The target is a type VI secretion system Vgr family protein from Oxalobacteraceae, possibly a single domain of it.

Target sequence: FDRSGYGQWQLDDTPGQVRTRLASSSAATQLNLGYLIQQAPGSAQRGSYRGAGFELRTDAWAVVRGAEGVLLTTSARNAHGSGITSTQLDTAEALAQLKAAEELAKQLGDAATAQQALTSKDAAAAHKDFITQVNPQQSGKHAGAVNGQQAVKAQAGSREA

Starting minibinder sequence: GLYYRESFFFVLKNGRRYELEIEFENFSKKEIDLILAGAREFIEKIKEVPKDANIDPMAALMDHMSRLFAENPDEIDFRGKTLTFNLFRLR

The predicted pose of the binder on its target:
Amino acid sequence: FDRSGYGQWQLDDTPGQVRTRLASSSAATQLNLGYLIQQAPGSAQRGSYRGAGFELRTDAWAVVRGAEGVLLTTSARNAHGSGITSTQLDTAEALAQLKAAEELAKQLGDAATAQQALTSKDAAAAHKDFITQVNPQQSGKHAGAVNGQQAVKAQAGSREA
Amino acid sequence: GLYYRESFFFVLKNGRRYELEIEFENFSKKEIDLILAGAREFIEKIKEVPKDANIDPMAALMDHMSRLFAENPDEIDFRGKTLTFNLFRLR
């Protein structure tokens, strides 16, 4: 008989190096759990350490499909042996970050609105001063030059300072 | 460590041919004999599945062997050992 393909289930409780693998030869698709080792194709021999955690790998397409959503996070939760103390969908850190972003966006919007209002107020004041200065009923006296000096003292405002 | 390997060949009623290879690293002879006896029992059982059943031989193997392990908790110690099941589809 000729081998054409295989499924694999591997169990290894080596102390300090506990690992499990579920695999298919199709596109070298594997779920590796725990103490990850190098292992040549078709060999049961343990190779060198290469990492820890879990690894889902394939030479084909990888698709993650969560009908209600997918959570990717670096926020840790306690797991005491087989016991888990958090709910599956514990998004406390993500929710806090979203709330902070909402607050920041509100603060930036409020600042932009205040800046626009201040700019409009300054423009209106400048228009008013200009109308006063060009009013033909003023006998050539021009308060703007003196006011400009006080605005520098006040000076201010736009600039100064 | 101590390595042992054994293969079983079987044909399902749907005509599909398989090799079940079991690799043992650091198991005792008593443990090997128990697991191999369970594997023979699995093969006897899966060969009787009707040809029109939609059975997954790998899932059936895992179900059978998991039950064997649960029924013999003091007889098989997986600490410091590697157990591998390879299920090959043959042409």
């Amino acid at each position: 008989f000729d081998r054409s393909g295989y499924g694999q289930w591997q169990l290894d409780d080596t102390p300090g190096q506990v690992r499990t693998r579920l695999a298919s030869s199709s596109a070298a698709t594997q779920l590796n759990l725990g103490y990850l080792i190098q292992q040549a194709p078709g060999s049961a021999q343990r190779g060198s350490y290469r990492g820890a955690g879990f690894e889902l790998r394939t030479d084909a397409w990888a698709v993650v499909r969560g009908a209600e959503g997918v959570l990717l996070t670096t926020s840790a939760r306690n797991a005491h042996g087989s016991g888990i103390t958090s709910t599956q969908l514990d998004t406390a850190e993500a929710l806090a970050q979203l709330k902070a972003a909402e607050e920041l966006a509100k603060q930036l919007g409020d600042a932009a609105t205040a800046q626009q209002a201040l700019t409009s107020k300054d423009a209106a004041a400048a228009h008013k001063d200009f109308i006063t200065q060009v009013n033909p009923q003023q006998s050539g006296k021009h308060a703007g030059a003196v006011n400009g000096q006080q605005a520098v003292k006040a000076q201010a405002g736009s600039r100064e300072a | 460590g101590l390595y042992y390997r054994e293969s079983f060949f079987f044909v399902l009623k749907n005509g599909r041919r398989y090799e079940l290879e079991i690799e043992f690293e650091n198991f005792s002879k008593k443990e090997i004999d128990l697991i191999l006896a369970g594997a023979r029992e699995f093969i006897e059982k899966i060969k009787e599945v009707p040809k029109d059943a939609n059975i997954d031989p790998m899932a059936a193997l895992m179900d059978h062997m998991s039950r064997l392990f649960a029924e013999n908790p003091d007889e098989i110690d997986f600490r410091g050992k590697t157990l591998t099941f390879n299920l090959f589809r043959l042409r």

All structures were modelled, and their effects on binding were predicted rather than measured.

The first design gave the binder phenylalanine in place of Leu68, serine in place of Glu71 and Arg79, and proline in place of Thr82. Next to the starting incumbent, it was predicted to bind about equally well and was not kept. Pro82 traded a hydrogen bond to the target's Asp12 for packing against it. The other substitutions lay at or beyond the interface's edge.

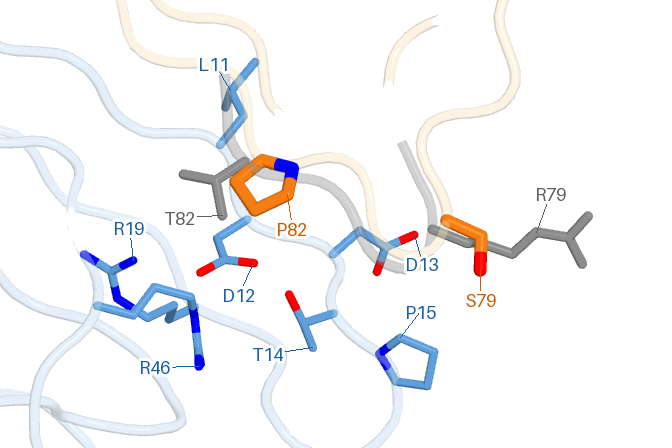
Proline in place of Thr82 and serine in place of Arg79 near the target's Asp12, Asp13 and Pro15, with old side chains gray, new ones orange and target residues blue. Dashes in these pictures mark polar contacts in a single prediction; a bond that most other predictions lack is treated as absent in the text.

Tyrosine in place of both Thr82 and Phe88 was evaluated next, giving a far tighter predicted binder that became the incumbent. Where threonine had bonded only to the target's Asp12, Tyr82 packed against Gln10, Asp12, Ala44 and Arg46 and hydrogen-bonded to Gln10, Gln39 and the Ala44 backbone. Tyr88 merely retained its contacts with the target's Arg3 and Tyr6, so the gain probably came from position 82, on the binder's third strand.

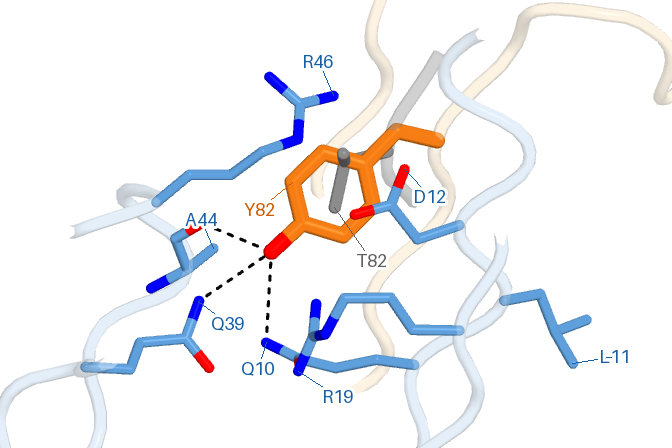
Tyrosine in place of Thr82, with the target's Gln10, Gln39, Ala44 and Arg46.

With phenylalanine in place of Met58, arginine in place of Met62, isoleucine in place of Phe85 and serine in place of Arg89, the binder performed better in the predictions and became the incumbent. On its second helix, Phe58 kept the target's Gly7 and Gln8 and exchanged Trp9 for Leu22, while Arg62 lay against Trp9 and Leu22 as methionine had. Positions 85 and 89 preserved their backbone pairing with the target. No single substitution could be credited.

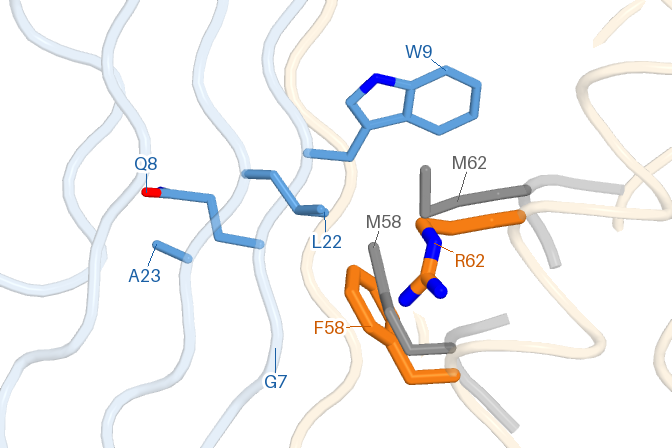
Phenylalanine in place of Met58 and arginine in place of Met62, beside the target's Gly7, Gln8, Trp9 and Leu22.

Arginine in place of Gly80 and serine in place of Leu90 left predicted binding about the same, and the incumbent stayed. Arg80, in a binder loop, kept the backbone bonds to the target's Asp13 and added packing on Pro15. Ser90 gave up packing on the target's Arg3 but hydrogen-bonded to the Asp2 backbone.

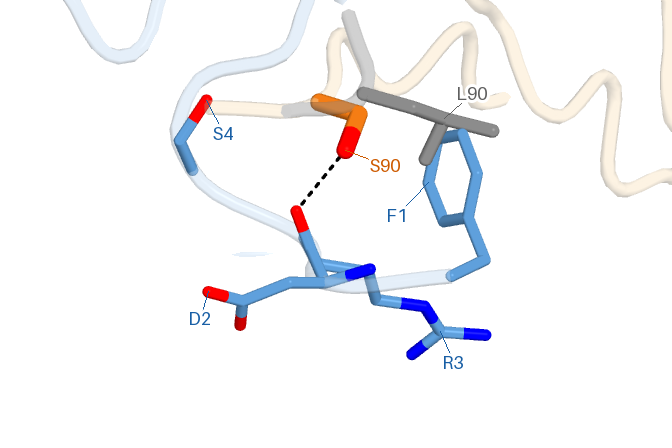
Serine in place of Leu90, with the target's Phe1, Asp2 and Arg3.

Next to the incumbent, a design with methionine in place of Phe78, glutamine in place of Leu83 and aspartate in place of Tyr88 was predicted to bind worse and was dropped. Met78 still met the target's Leu11, but the polar Gln83 no longer packed there. Asp88 formed a salt bridge with the target's Arg3 as the binder's Glu21 lost its own, suggesting that one ion pair had simply displaced another.

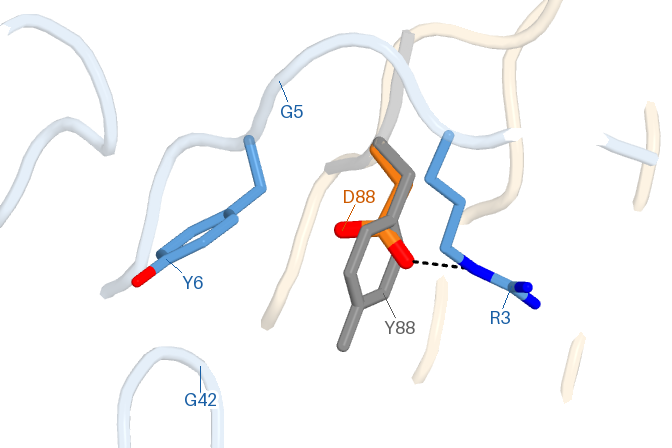
Aspartate in place of Tyr88, beside the target's Arg3 and Tyr6.

The next design combined proline in place of Met65, leucine in place of Ile85, isoleucine in place of Ser89 and phenylalanine in place of Leu90. It was a far looser predicted binder and was discarded. The model could not place it reliably, so its contacts explained nothing. Proline lacks an amide hydrogen and may have disrupted the binder's second helix.

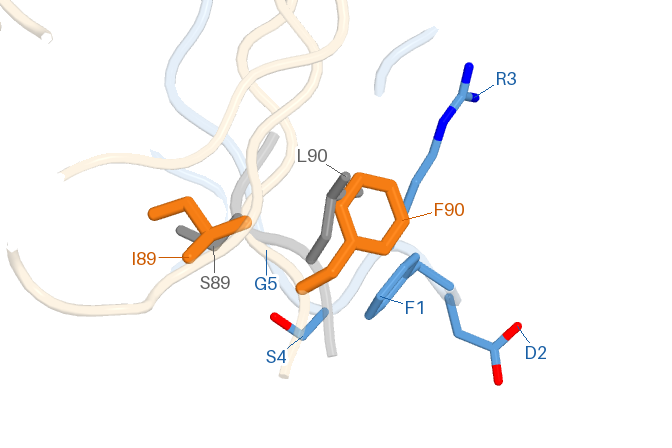
Phenylalanine in place of Leu90 and isoleucine in place of Ser89, laid onto the incumbent's pose near the target's Phe1 through Gly5.

A form with methionine in place of Glu19 and tryptophan in place of Phe58 performed far worse in the predictions and was set aside. Met19, on the binder's second strand, forfeited a salt bridge to the target's Arg3. The larger Trp58 touched the target's Trp9 instead of Leu22. Either change could have been costly.

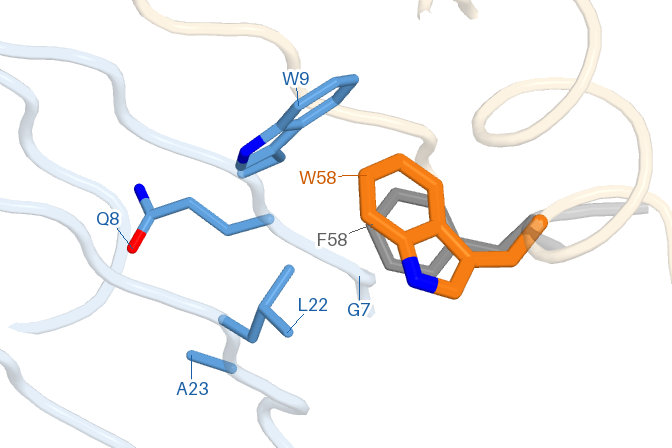
Tryptophan in place of Phe58, with the target's Gly7, Gln8, Trp9 and Leu22.

Tyrosine in place of Glu23, methionine in place of Arg62, tryptophan in place of Ser66 and threonine in place of Tyr82 made predicted binding far worse, and the incumbent stood. Tyr23 and Trp66 added packing on the target's Ala44 and Trp9, respectively, and Met62 kept the same partners. Thr82, however, reached only the target's Asp12 and Thr14, and the binder's Glu25 lost its salt bridge to Arg46. These losses seemed to outweigh the added packing.

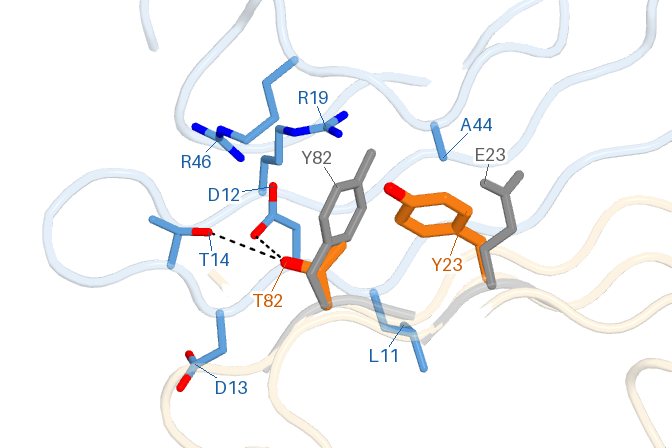
Threonine in place of Tyr82 and tyrosine in place of Glu23, near the target's Asp12, Thr14, Ala44 and Arg46.

Compared with the incumbent, a design with leucine in place of Phe69 and Lys81, glutamine in place of Phe78 and lysine in place of Ile85 was predicted to bind far worse and was rejected. No dependable complex emerged. Ile85 and Phe78 had covered the target's Trp9 and Leu11, hydrophobic surfaces that plausibly suited lysine and glutamine poorly.

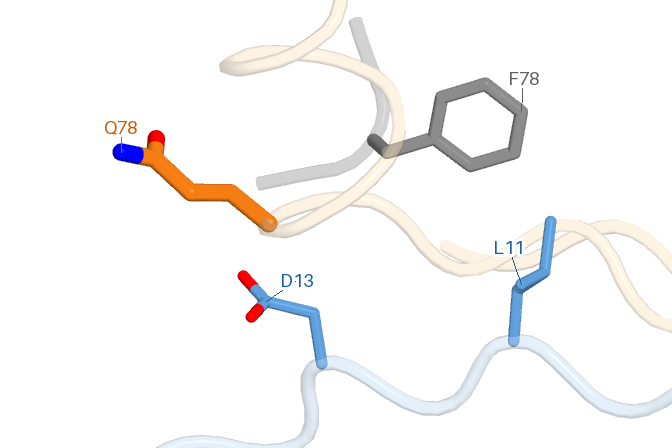
Glutamine in place of Phe78, laid onto the incumbent's pose beside the target's Leu11 and Asp13.

Lysine in place of Tyr3, tyrosine in place of Phe9 and phenylalanine in place of Tyr88 were then assessed, yielding a tighter predicted binder and a new incumbent. Neither first-strand position had a lasting target contact, and Phe88 packed on the target's Arg3 and Tyr6 just as tyrosine had. The binder's Arg5 no longer lay close to the like-charged Arg3, which may have helped; the contacts otherwise left the gain unexplained.

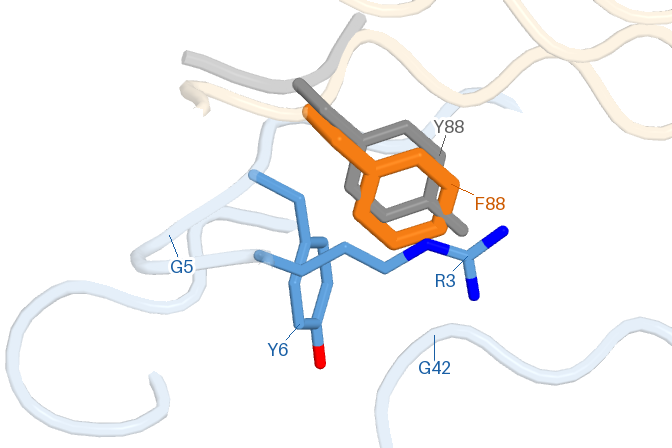
Phenylalanine in place of Tyr88, with the target's Arg3 and Tyr6.

With tyrosine in place of Glu19 and histidine in place of Phe58, the binder fared far worse in the predictions and was not retained. Tyr19 packed on the target's Arg3 but could not pair with its charge. The smaller, more polar His58 only grazed the target's Tyr6 and Gly7, abandoning Gln8 and Leu22.

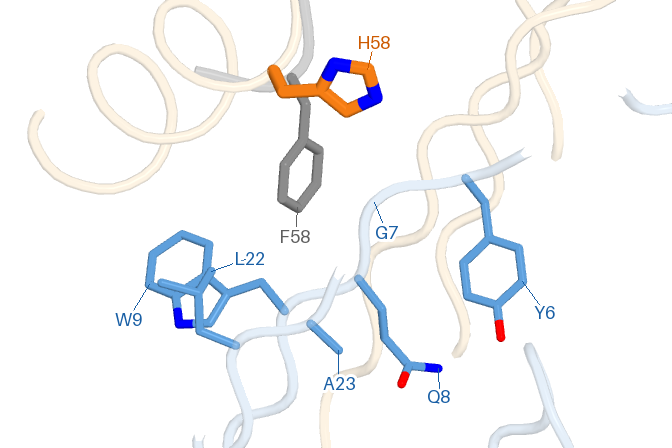
Histidine in place of Phe58, near the target's Tyr6, Gly7, Gln8 and Leu22.

Phenylalanine in place of Glu25, methionine in place of Arg62 and proline in place of Gly80 greatly weakened predicted binding, leaving the incumbent unchanged. Phe25 lost the salt bridge to the target's Arg46. Pro80 packed on the target's Pro15 but lost the backbone bonds to Asp13, consistent with its missing amide hydrogen. Met62 still touched Trp9 and Leu22, so its role was unclear.

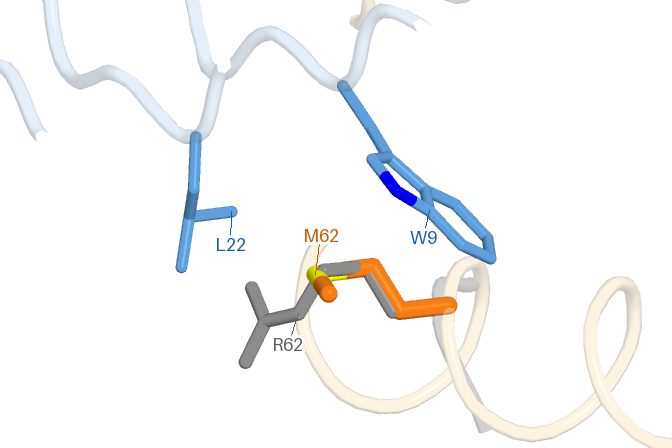
Methionine in place of Arg62, against the target's Trp9 and Leu22.

Next to the incumbent, a design with asparagine in place of Glu19, lysine in place of Glu21, aspartate in place of Glu25 and arginine in place of Asn86 was predicted to bind far worse and was abandoned. Its position on the target was uncertain. It had removed the acids facing the target's Arg3 and introduced positive charge, making repulsion a plausible cause. Asn86 had also hydrogen-bonded to the target's Gln8 and Gly42 backbone.

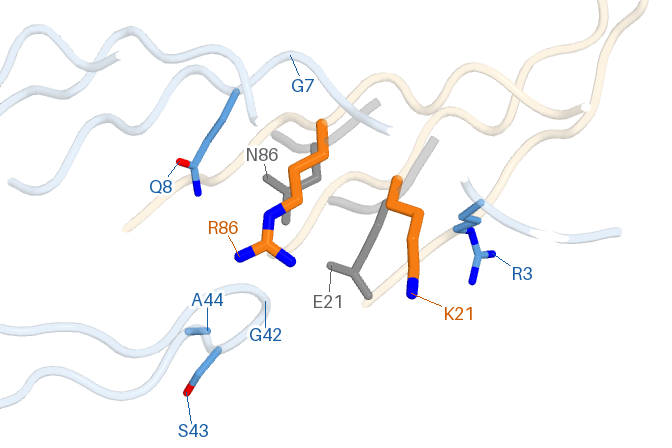
Arginine in place of Asn86 and lysine in place of Glu21, with the target's Arg3, Gln8 and Gly42.

Aspartate in place of Met65 and leucine in place of Phe69 produced a looser predicted binder, which was not adopted. Asp65 brought a charge against the target's Trp9, while Leu69 scarcely reached that ring and the binder's Arg62 lost its packing on Trp9 and Leu22. The helix apparently fitted this hydrophobic patch less well.

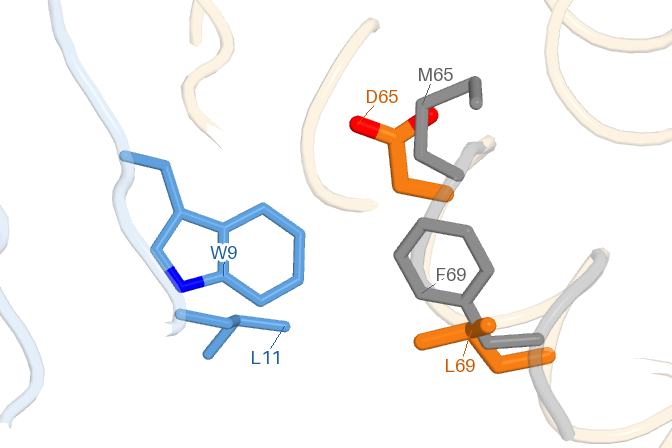
Leucine in place of Phe69 and aspartate in place of Met65, near the target's Trp9 and Leu11.

A form with glutamine in place of Glu19, alanine in place of Phe58 and Arg62, and phenylalanine in place of Gly80 performed far worse in the predictions and was dropped. Gln19 reduced the salt bridge with the target's Arg3 to a hydrogen bond, and the alanines removed most of the packing at their helix positions. Phe80 kept the bonds to the target's Asp13 and reached Pro15, evidently without compensating.

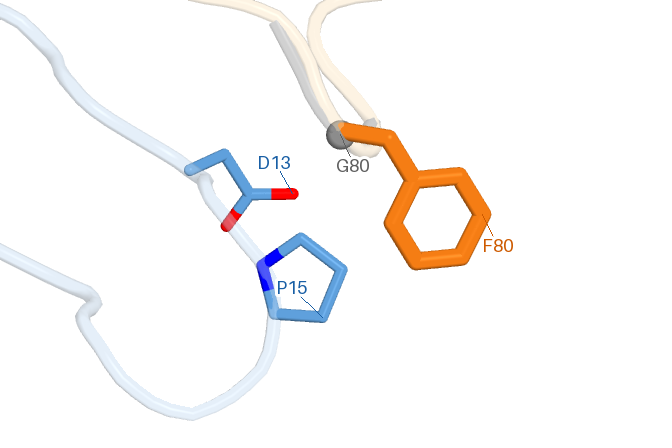
Phenylalanine in place of Gly80, beside the target's Asp13 and Pro15.

Isoleucine in place of Glu25, aspartate in place of Met65, threonine in place of Ser66 and phenylalanine in place of Tyr82 made predicted binding far worse, so the incumbent remained. Phe82 retained tyrosine's packing but none of its hydrogen bonds, and Ile25 lost the salt bridge to the target's Arg46. Positions 65 and 66 still only brushed Trp9. The result suggested, without isolating it, that the tyrosine hydroxyl mattered.

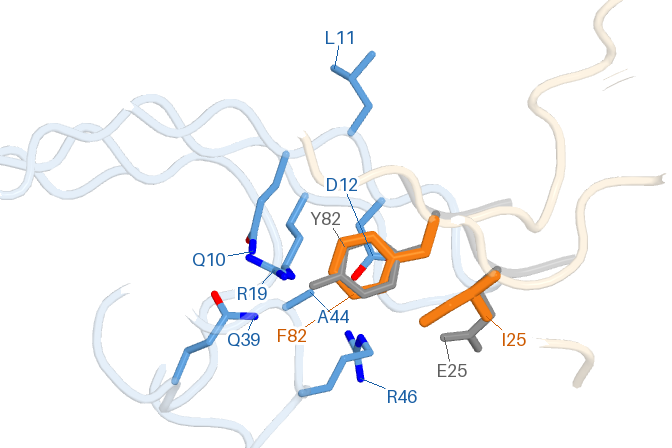
Phenylalanine in place of Tyr82 and isoleucine in place of Glu25, with the target's Gln10, Gln39, Ala44 and Arg46.

Beside the incumbent, a design with valine in place of Phe69, histidine in place of Phe78, leucine in place of Lys81 and tyrosine in place of Arg91 was predicted to bind far worse and was rejected. Val69 lost the target's Trp9 and His78 lost Leu11. Positions 81 and 91 kept their backbone bonds, which pointed to the missing phenylalanines as the likelier cause.

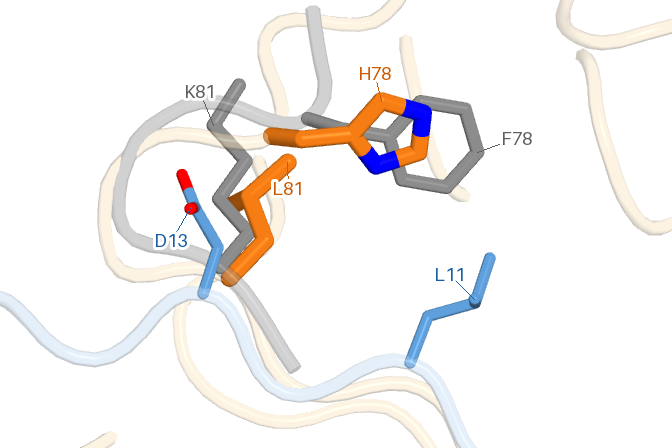
Leucine in place of Lys81 and histidine in place of Phe78, near the target's Leu11 and Asp13.

The best design was therefore the tenth, predicted to bind far better than the start. It differed from the starting binder at Lys3, Tyr9, Phe58, Arg62, Tyr82, Ile85 and Ser89.

Final sequence: GLKYRESFYFVLKNGRRYELEIEFENFSKKEIDLILAGAREFIEKIKEVPKDANIDPFAALRDHMSRLFAENPDEIDFRGKYLTINLFSLR

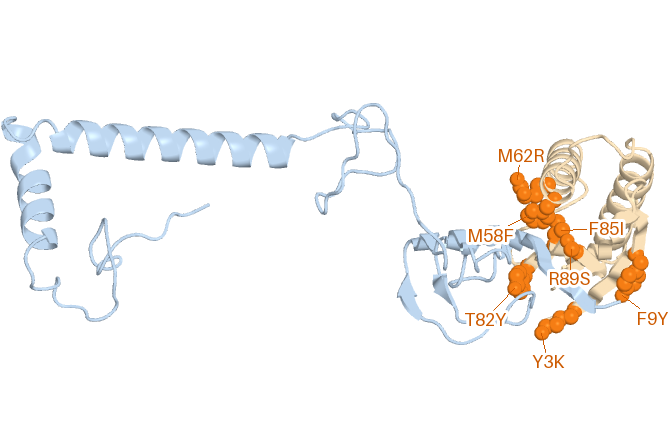
The whole final complex, with the target pale blue, the binder pale orange and side chains that differ from the start as orange spheres.

The predictions favored a binder whose third strand and preceding loop, positions 80 to 91, paired backbone to backbone with the target from Asp13 to Asp2. Along that strand they favored tyrosine at 82, offering both a ring and a hydroxyl, polar Thr84 and Asn86 facing the target's Gln10 and Gln8, and an aromatic ring at 88 against Arg3 and Tyr6. The target's Trp9, Leu11 and Leu22 were best covered by the binder's Phe58, Phe69, Phe78 and Ile85 together with the long side chain of Arg62. Glutamates at binder positions 19 and 21 complemented the target's Arg3, and another at 25 complemented Arg46.

The predictions disfavored designs that removed these acids, put smaller or more polar groups at the hydrophobic positions, enlarged Phe58, or placed proline at 65 or 80. Because substitutions always came in groups, each preference for an individual residue remained an inference.